The starting design is a 72-residue minibinder that lays its second and third helices against ribosome hibernation promoting factor from Neisseriaceae.

Target sequence: MNPKITGLNFDVTEAIKNYVSEKLERINRHAANVISVTITLSVEKVNQKAEADLHLAGKDLHVEAVEQDMYAAIDVLMDKLDRAVLKHKEKSNDTRAPRPADVVGTEQE

Starting binder sequence: SPRERLAARLRRAIRRAFREADSPDPYATYHAAARVVQALLLAAGGDQDDFILLNTVMHEEFDAYMERRRRQ

Backbone model:
């Protein structure tokens, strides 16, 4: 998987690219059929924003996070993306009837 | 140039903040240092271009800091 990592208003360092890539490898293990991923990073004064656009078979996911440092923003972004990918994986495979015991482990629509 | 002088001041402040924010977790060090230097720039009336410069310098300095940590 070759993520596209873009800084809208600053140059992305090698350390940031590596940090993003390492976090994405974990998500890629959960997500089958990732077509593309674009990570967009930006700074607005103290606000550090990270956005992700993930293209899966049959679905596009968008998540974002704003924090007070860029690494924190990336951490929160990746947690949100991981949760969204797991939710999509369960929905695309789900042909079973809902059970009461699945409330915690199953996203409701 | 005034912009080069700001960059030099920011590098010195960042290096000092990294030394003072001693932590086993380098990302906690980064966070603490970023908060200190951002607060100083905000109090000094920094504009958006100044914050962009701060982030450029901050990430360069953190990359160097991480390189030095790997040698330990």
């Amino acid at each position: 998987m070759n993520p596209k990592i873009t800084g809208l208003n600053f140059d992305v360092t090698e350390a940031i690219k590596n940090y993003v890539s390492e976090k994405l490898e974990r998500i890629n293990r959960h997500a089958a059929n990732v077509i593309s991923v674009t990570i967009t990073l930006s700074v607005e004064k103290v606000n550090q924003k990270a956005e992700a656009d993930l293209h899966l078979a049959g679905k596009d996911l968008h998540v974002e996070a704003v924090e007070q440092d860029m690494y924190a923003a990336i951490d929160v972004l990746m947690d949100k993306l991981d949760r969204a990918v797991l939710k999509h994986k369960e929905k695309s495979n789900d042909t079973r009837a809902p059970r009461p015991a699945d409330v915690v482990g199953t996203e409701q629509e | 140039s005034p912009r080069e002088r700001l960059a030099a001041r920011l590098r010195r402040a960042i290096r000092r903040a990294f030394r003072e924010a001693d932590s086993p977790d380098p990302y906690a060090t980064y966070h603490a240092a970023a908060r200190v230097v951002q607060a100083l720039l905000l109090a000094a009336g920094g504009d958006q271009d100044d914050f962009i410069l701060l982030n450029t310098v901050m990430h360069e300095e953190f990359d160097a800091y991480m390189e030095r940590r790997r040698r330990q």

On helix 2, binder Y27 packs against target Y19 and Y71, Y30 lies against target D69 and Y71, and H31 hydrogen-bonds to target D69. Binder Q38 touches target V46 and bonds to the backbone of target Q68. On helix 3, binder Q48, F51, I52 and N55 meet target N9 and the stretch from V43 to V46. Farther along, binder H59 sits among target F10, T13, I16 and M70, while binder F62 and D63 rest on target Y71 and A15, respectively.

All structures and effects described here come from computational prediction, and binding was never measured. Each trial mutates the best design so far, called the template, and is compared with it.

Trial 1 introduces G46→D in the loop before binder helix 3, and predicted affinity decreases sharply. The glycine only grazes target K45, whereas the aspartate packs against it and forms a salt bridge and a backbone hydrogen bond. These added contacts do not explain the loss. Glycine can adopt backbone angles that strain other residues, so the loop may depend on that freedom. The template is unchanged.

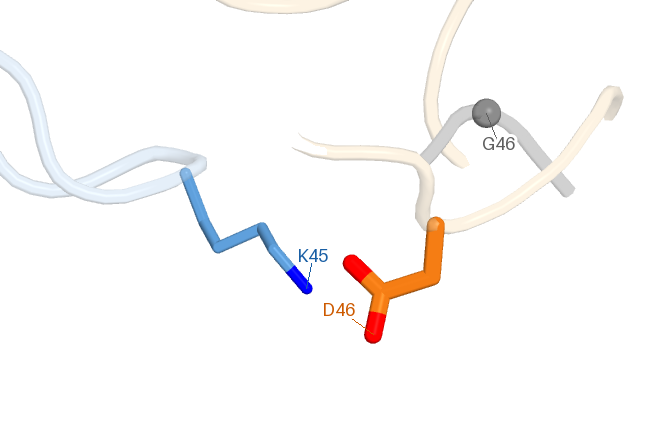
G46→D beside target K45, with the old binder laid onto the new pose, the old side chain in gray, the new one in orange and target residues in blue. Throughout, dashed lines are the polar contacts of just the one model drawn; the text counts only contacts that most of the models share.

Trial 2 makes Q48→E in helix 3, with a large decrease in predicted affinity. Binder Q48 hydrogen-bonds to the backbone of target V43 and K45 and packs against target E44; the variant cannot be placed with confidence. Glutamate has nearly the same shape, but it cannot donate a hydrogen bond and brings a negative charge near E44. Either could account for the result, and glutamine stays.

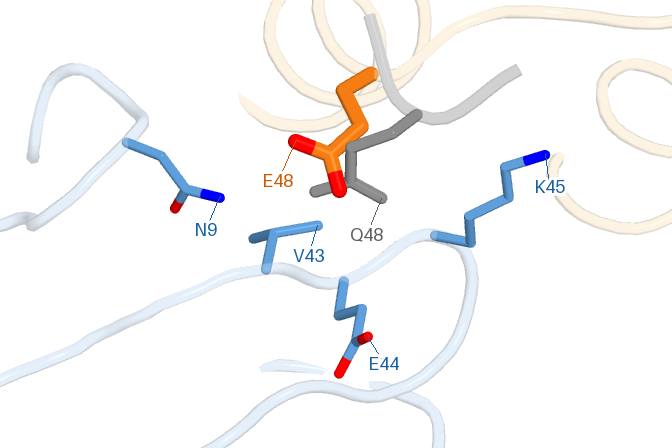
Q48→E with target N9, V43, E44 and K45.

In trial 3, I52→H and N55→S are combined in helix 3, and predicted affinity decreases. The histidine keeps the isoleucine's contact with target N9 and adds packing and a backbone hydrogen bond at target V43. The serine only brushes V43, which the asparagine packed against, and binder H59 loses contact with target F10. Looser packing may outweigh the new bond, but the two mutations cannot be judged separately. Neither is kept.

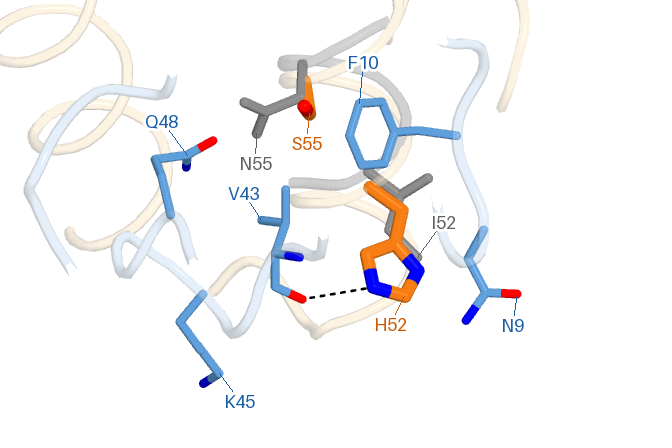
I52→H and N55→S with target N9, F10, V43, K45 and Q48.

Trial 4 pairs Q38→A in helix 2 with F51→Y in helix 3. Predicted affinity decreases markedly, and the pose becomes uncertain. In the template both residues pack against target V46, with Q38 also bonding to the target Q68 backbone and F51 covering target K45. Alanine cannot make that side-chain bond, and tyrosine adds a hydroxyl that needs room and a partner. Either could be responsible, and both are discarded.

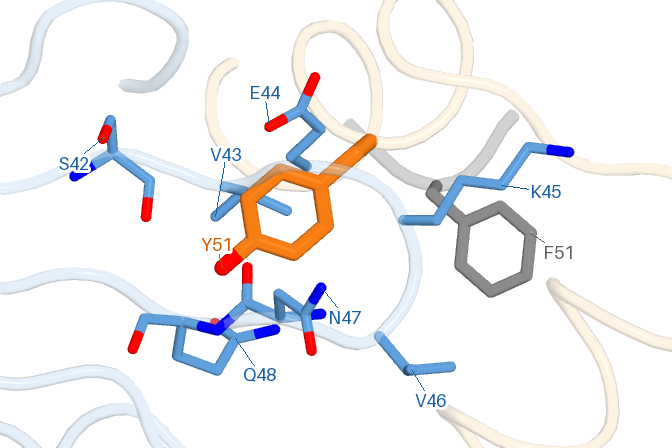
F51→Y with target residues S42 through Q48, the variant laid onto the earlier design's pose.

With H31→R in helix 2, trial 5 decreases predicted affinity. Both side chains pack against target D69, but a salt bridge replaces the histidine's hydrogen bond. An exposed ion pair competes with water and restrains a long, flexible side chain, which may make it less useful here than the compact ring. Histidine is retained.

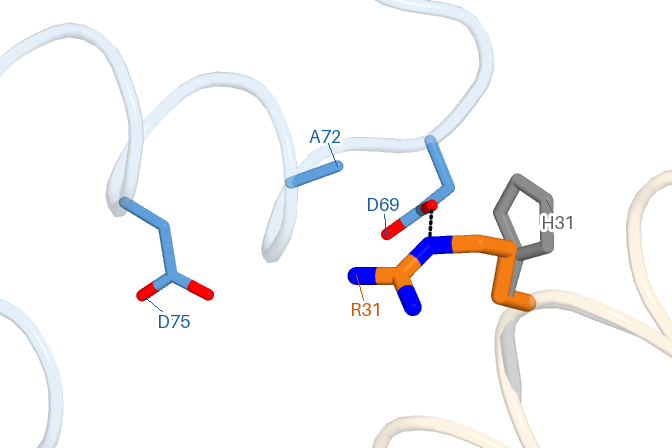
H31→R with target D69, A72 and D75.

Trial 6 combines Y27→W in helix 2 with I52→E in helix 3, and the decrease in predicted affinity is large. Binder Y27 had packed against target Y19 and Y71, and I52 against target N9, but the variant yields no reliable placement. Tryptophan may fit poorly against the two tyrosines, or glutamate may be a poor substitute for a nonpolar contact. The cause is unresolved, and the template stands.

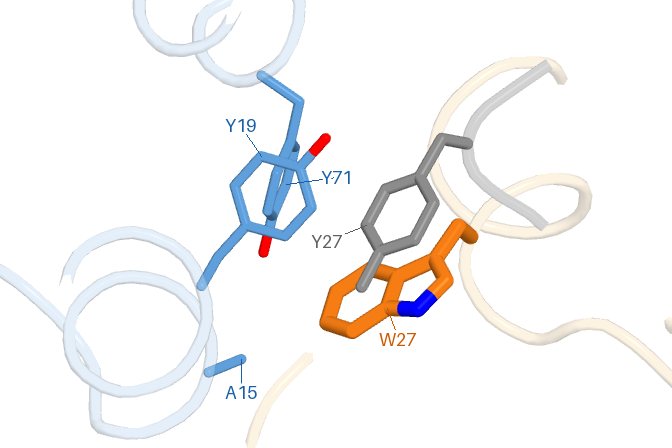
Y27→W with target A15, Y19 and Y71.

Trial 7 applies I52→S and N55→L in helix 3, and predicted affinity decreases steeply. The original residues pack against target N9 and V43, respectively, while the variant has no dependable pose. Serine gives up most of the isoleucine's surface, and leucine replaces a polar amide with a nonpolar group of similar size. Either change might disturb the fit, so neither takes the blame alone. Both are dropped.

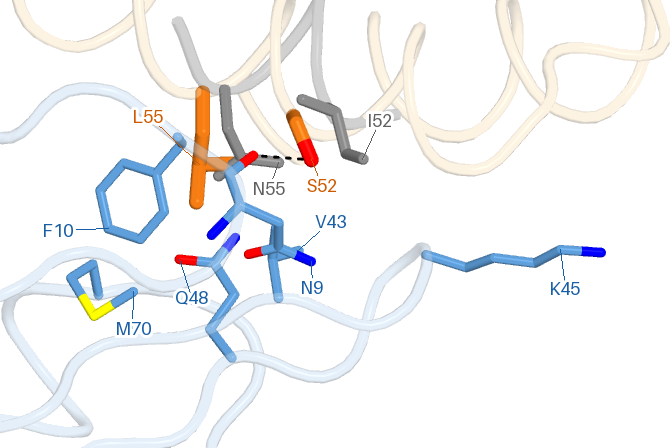
I52→S and N55→L with target N9, F10, V43, K45, Q48 and M70.

Trial 8 joins A28→E in helix 2 with D47→T in the loop before helix 3, and predicted affinity increases. Binder position 28 makes no steady target contact before or after, and the threonine only skims target K45, where the aspartate had no lasting contact. Elsewhere, binder H31 gains packing against target Y71 and A72, while the H59 contact with target F10 slips. An indirect effect on how the binder sits is plausible, but the contacts offer no clear explanation and neither mutation is isolated. The pair enters the template.

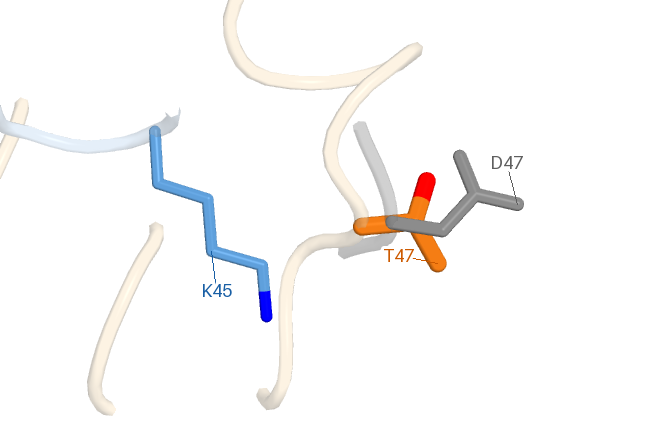
D47→T beside target K45.

In trial 9, Y30→F in helix 2 increases predicted affinity. The ring packs against target D69 and Y71 as before, now without its hydroxyl. That group made no hydrogen bond to the target, so removing it may spare the cost of partly burying a polar atom. Binder F62 also gains contact with target A15, and D63 with target T13 and the E14 backbone, while H31 loses target Y71 and A72. F30 is carried forward.

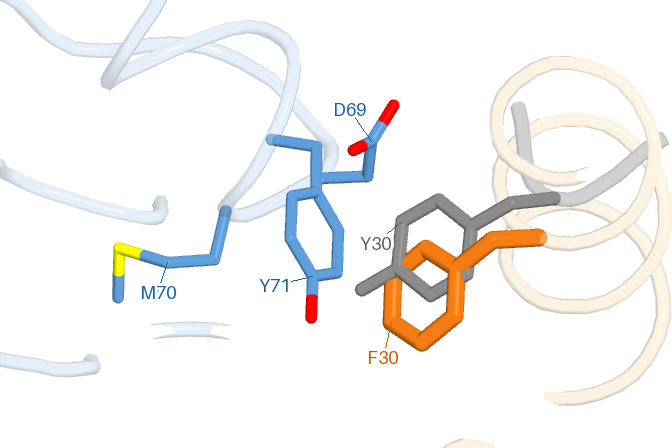
Y30→F with target D69, M70 and Y71.

Trial 10 makes Y27→L in helix 2, and predicted affinity decreases substantially. Leucine still touches target Y19 and Y71, and the neighboring contacts gained and lost in trial 9 revert. Having the same partners does not guarantee the same fit: a broad, flat ring probably suits these two aromatic residues better than a shorter, branched chain. Y27 remains.

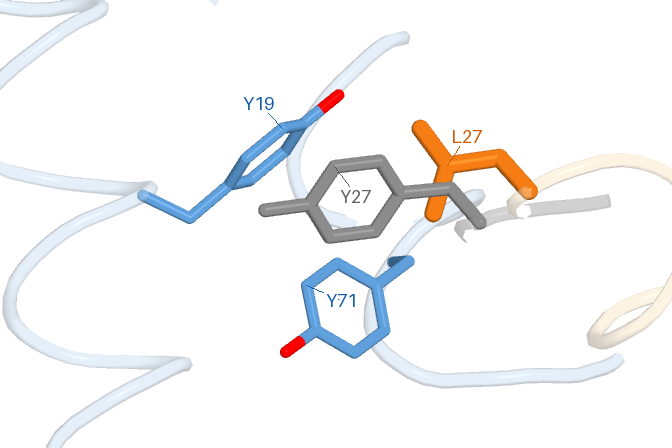
Y27→L with target Y19 and Y71.

Trial 11, D49→E in helix 3, leaves predicted affinity essentially unchanged. Neither side chain makes steady contact with the target, and the extra methylene preserves the charge, so little effect is to be expected. The template keeps aspartate.

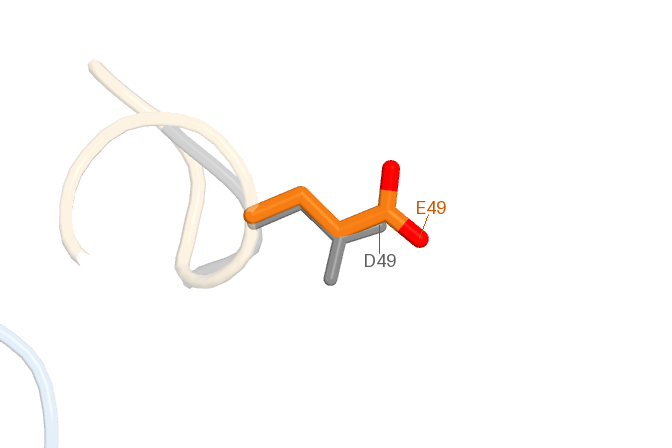
D49→E, with no target residue close enough to be drawn.

In trial 12, F51→K and D63→N are made together in helix 3. Predicted affinity decreases greatly, and the model finds no trustworthy pose. In the template, F51 packs against target K45 and V46, while D63 touches target T13 and hydrogen-bonds to the backbone of target E14 and A15. Lysine puts a positive charge near K45, and asparagine removes a negative charge well suited to the backbone amides at the start of a helix. Both are plausible causes, and neither mutation is adopted.

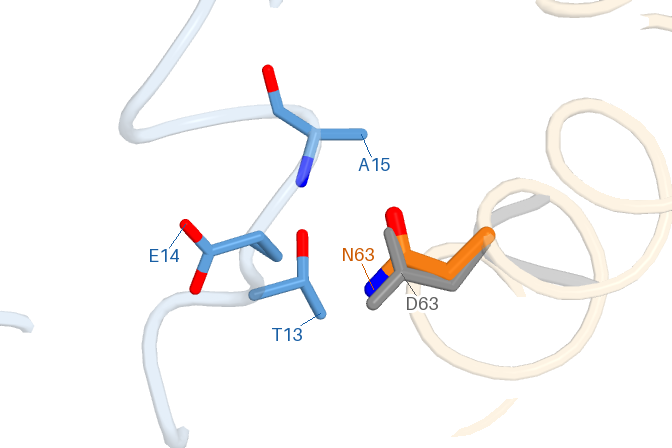
D63→N with target T13, E14 and A15, the variant laid onto the earlier design's pose.

Trial 13 replaces two helix 3 rings through F51→M and F62→M, bringing a large decrease in predicted affinity. Binder M51 keeps target K45 but loses V46, and M62 keeps target Y71 but loses A15. Binder D63 shifts its packing from target T13 to A15 and loses its bond to E14. Flexible methionines seem to cover these surfaces less well than phenylalanines, although each position's share is unknown. Both rings stay.

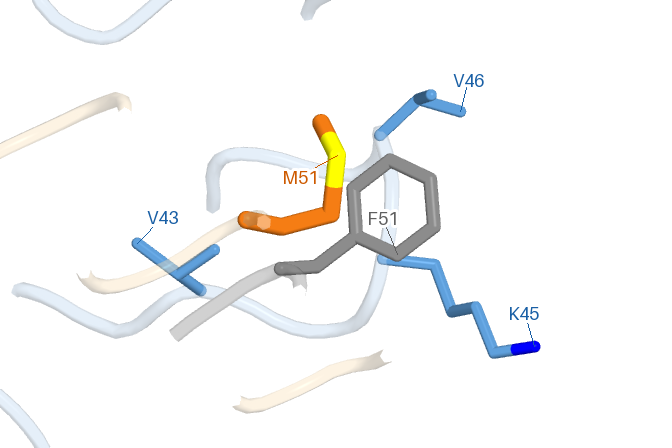
F51→M with target V43, K45 and V46.

Trial 14 combines R35→A in helix 2 with Q48→I in helix 3, and predicted affinity decreases. The alanine loses the arginine's faint contact with target Q68. The isoleucine packs against target E44 and K45 but lacks the glutamine's hydrogen bonds to the V43 and K45 backbone. Together with trial 2, this suggests that the amide matters, though R35→A may contribute. The pair is set aside.

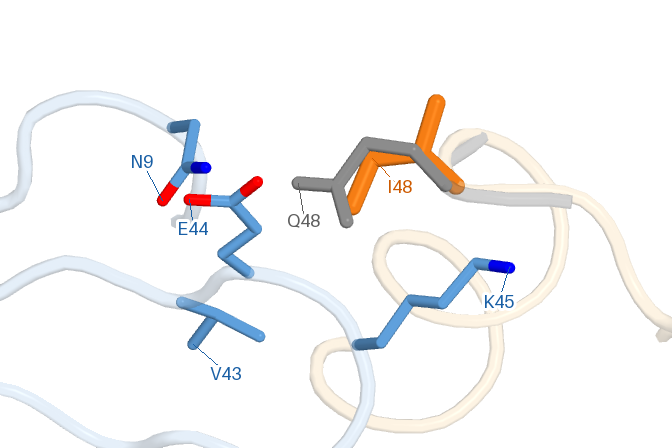
Q48→I with target N9, V43, E44 and K45.

With H59→L in helix 3, trial 15 increases predicted affinity. In the template's model the histidine contacts target F10 and I16; leucine touches both and also reaches target T13 and Y71. This largely nonpolar pocket probably favors a hydrocarbon side chain over a polar ring. Binder H31 regains target Y71 and A72, and A34 meets target D69, while F62 loses target A15 and D63 loses target T13 and E14. L59 joins the template.

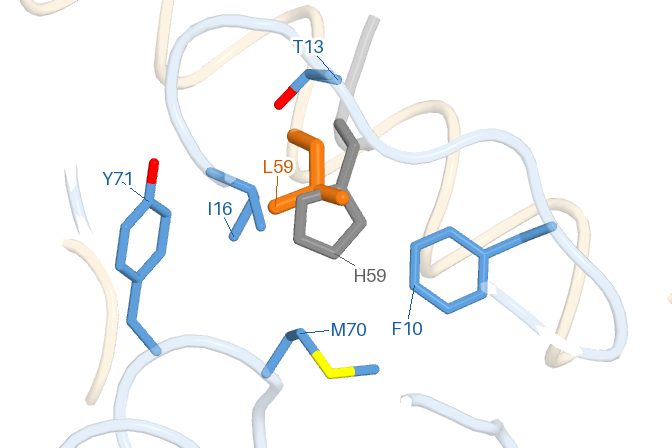
H59→L with target F10, T13, I16, M70 and Y71.

Trial 16 makes L59→N at the same position, and predicted affinity decreases strongly. Of the leucine's four target partners, asparagine keeps only I16, and a new hydrogen bond from binder N55 to target Q48 does not compensate. Since the two side chains are similar in size, the result supports the inference that this pocket prefers nonpolar packing. Leucine is retained.

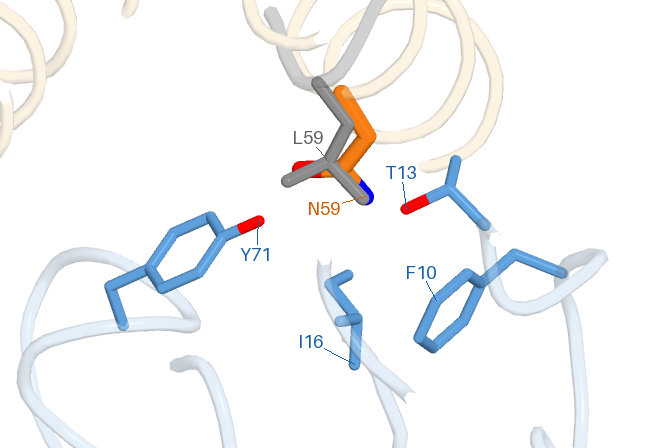
L59→N with target F10, T13, I16 and Y71.

Trial 17 shortens a helix 3 side chain with N55→A, and predicted affinity decreases sharply. The asparagine packs against target V43, and without it the binder cannot be confidently positioned. This single mutation shows that the predictions depend on N55. Serine and leucine also appeared in poorer variants, each with a second mutation, so both the reach and the polarity of asparagine may matter. N55 stays.

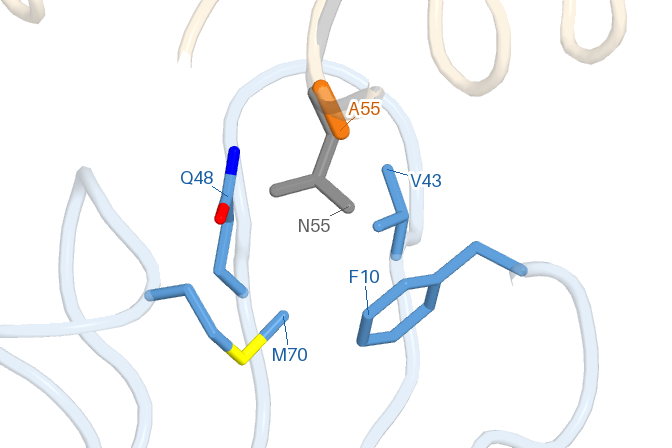
N55→A with target F10, V43, Q48 and M70, the variant laid onto the earlier design's pose.

The best design overall is the template from trial 15, carrying A28→E, Y30→F, D47→T and H59→L. Its predicted affinity is far higher than that of the starting design, and its interface is modelled with confidence.

Final binder sequence: SPRERLAARLRRAIRRAFREADSPDPYETFHAAARVVQALLLAAGGTQDDFILLNTVMLEEFDAYMERRRRQ

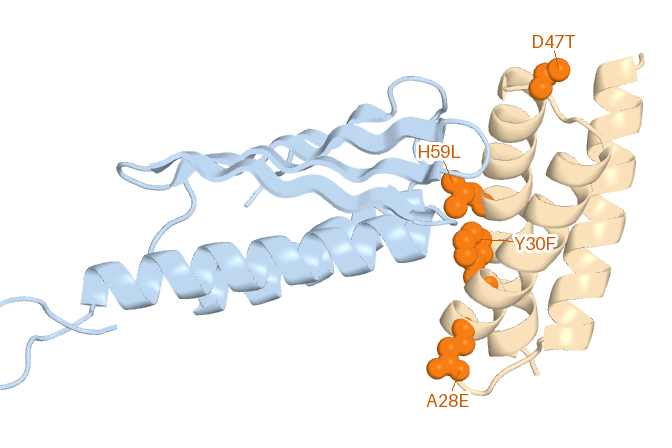
The whole final complex, with the target in pale blue, the binder in pale orange and side chains that differ from the start as orange spheres.

The predictions favor a binder that surrounds target Y71 with aromatic and nonpolar side chains. These are tyrosine at binder position 27, which also meets target Y19, phenylalanine at 30, and leucine at 59, which fills the pocket beside target F10, T13 and I16. Binder F62 completes this group, and H31 supplies a compact hydrogen-bonding partner for target D69.

Along target V43 to V46, the predictions favor glutamine at binder position 48 to bond with the backbone, asparagine at 55 against V43, and glycine in the adjoining binder loop at 46. Binder Q38, F51 and I52 also pack here, although they, like F62, were changed only in pairs. Binder E28 and T47 are favored together, for reasons that remain unclear.

The changes to avoid are polar residues at binder position 59, leucine at 27, alanine at 55, and glutamate at 48. New salt bridges from D46 or R31 also accompany lower predicted affinity, so an added contact with this target is not enough to justify a mutation.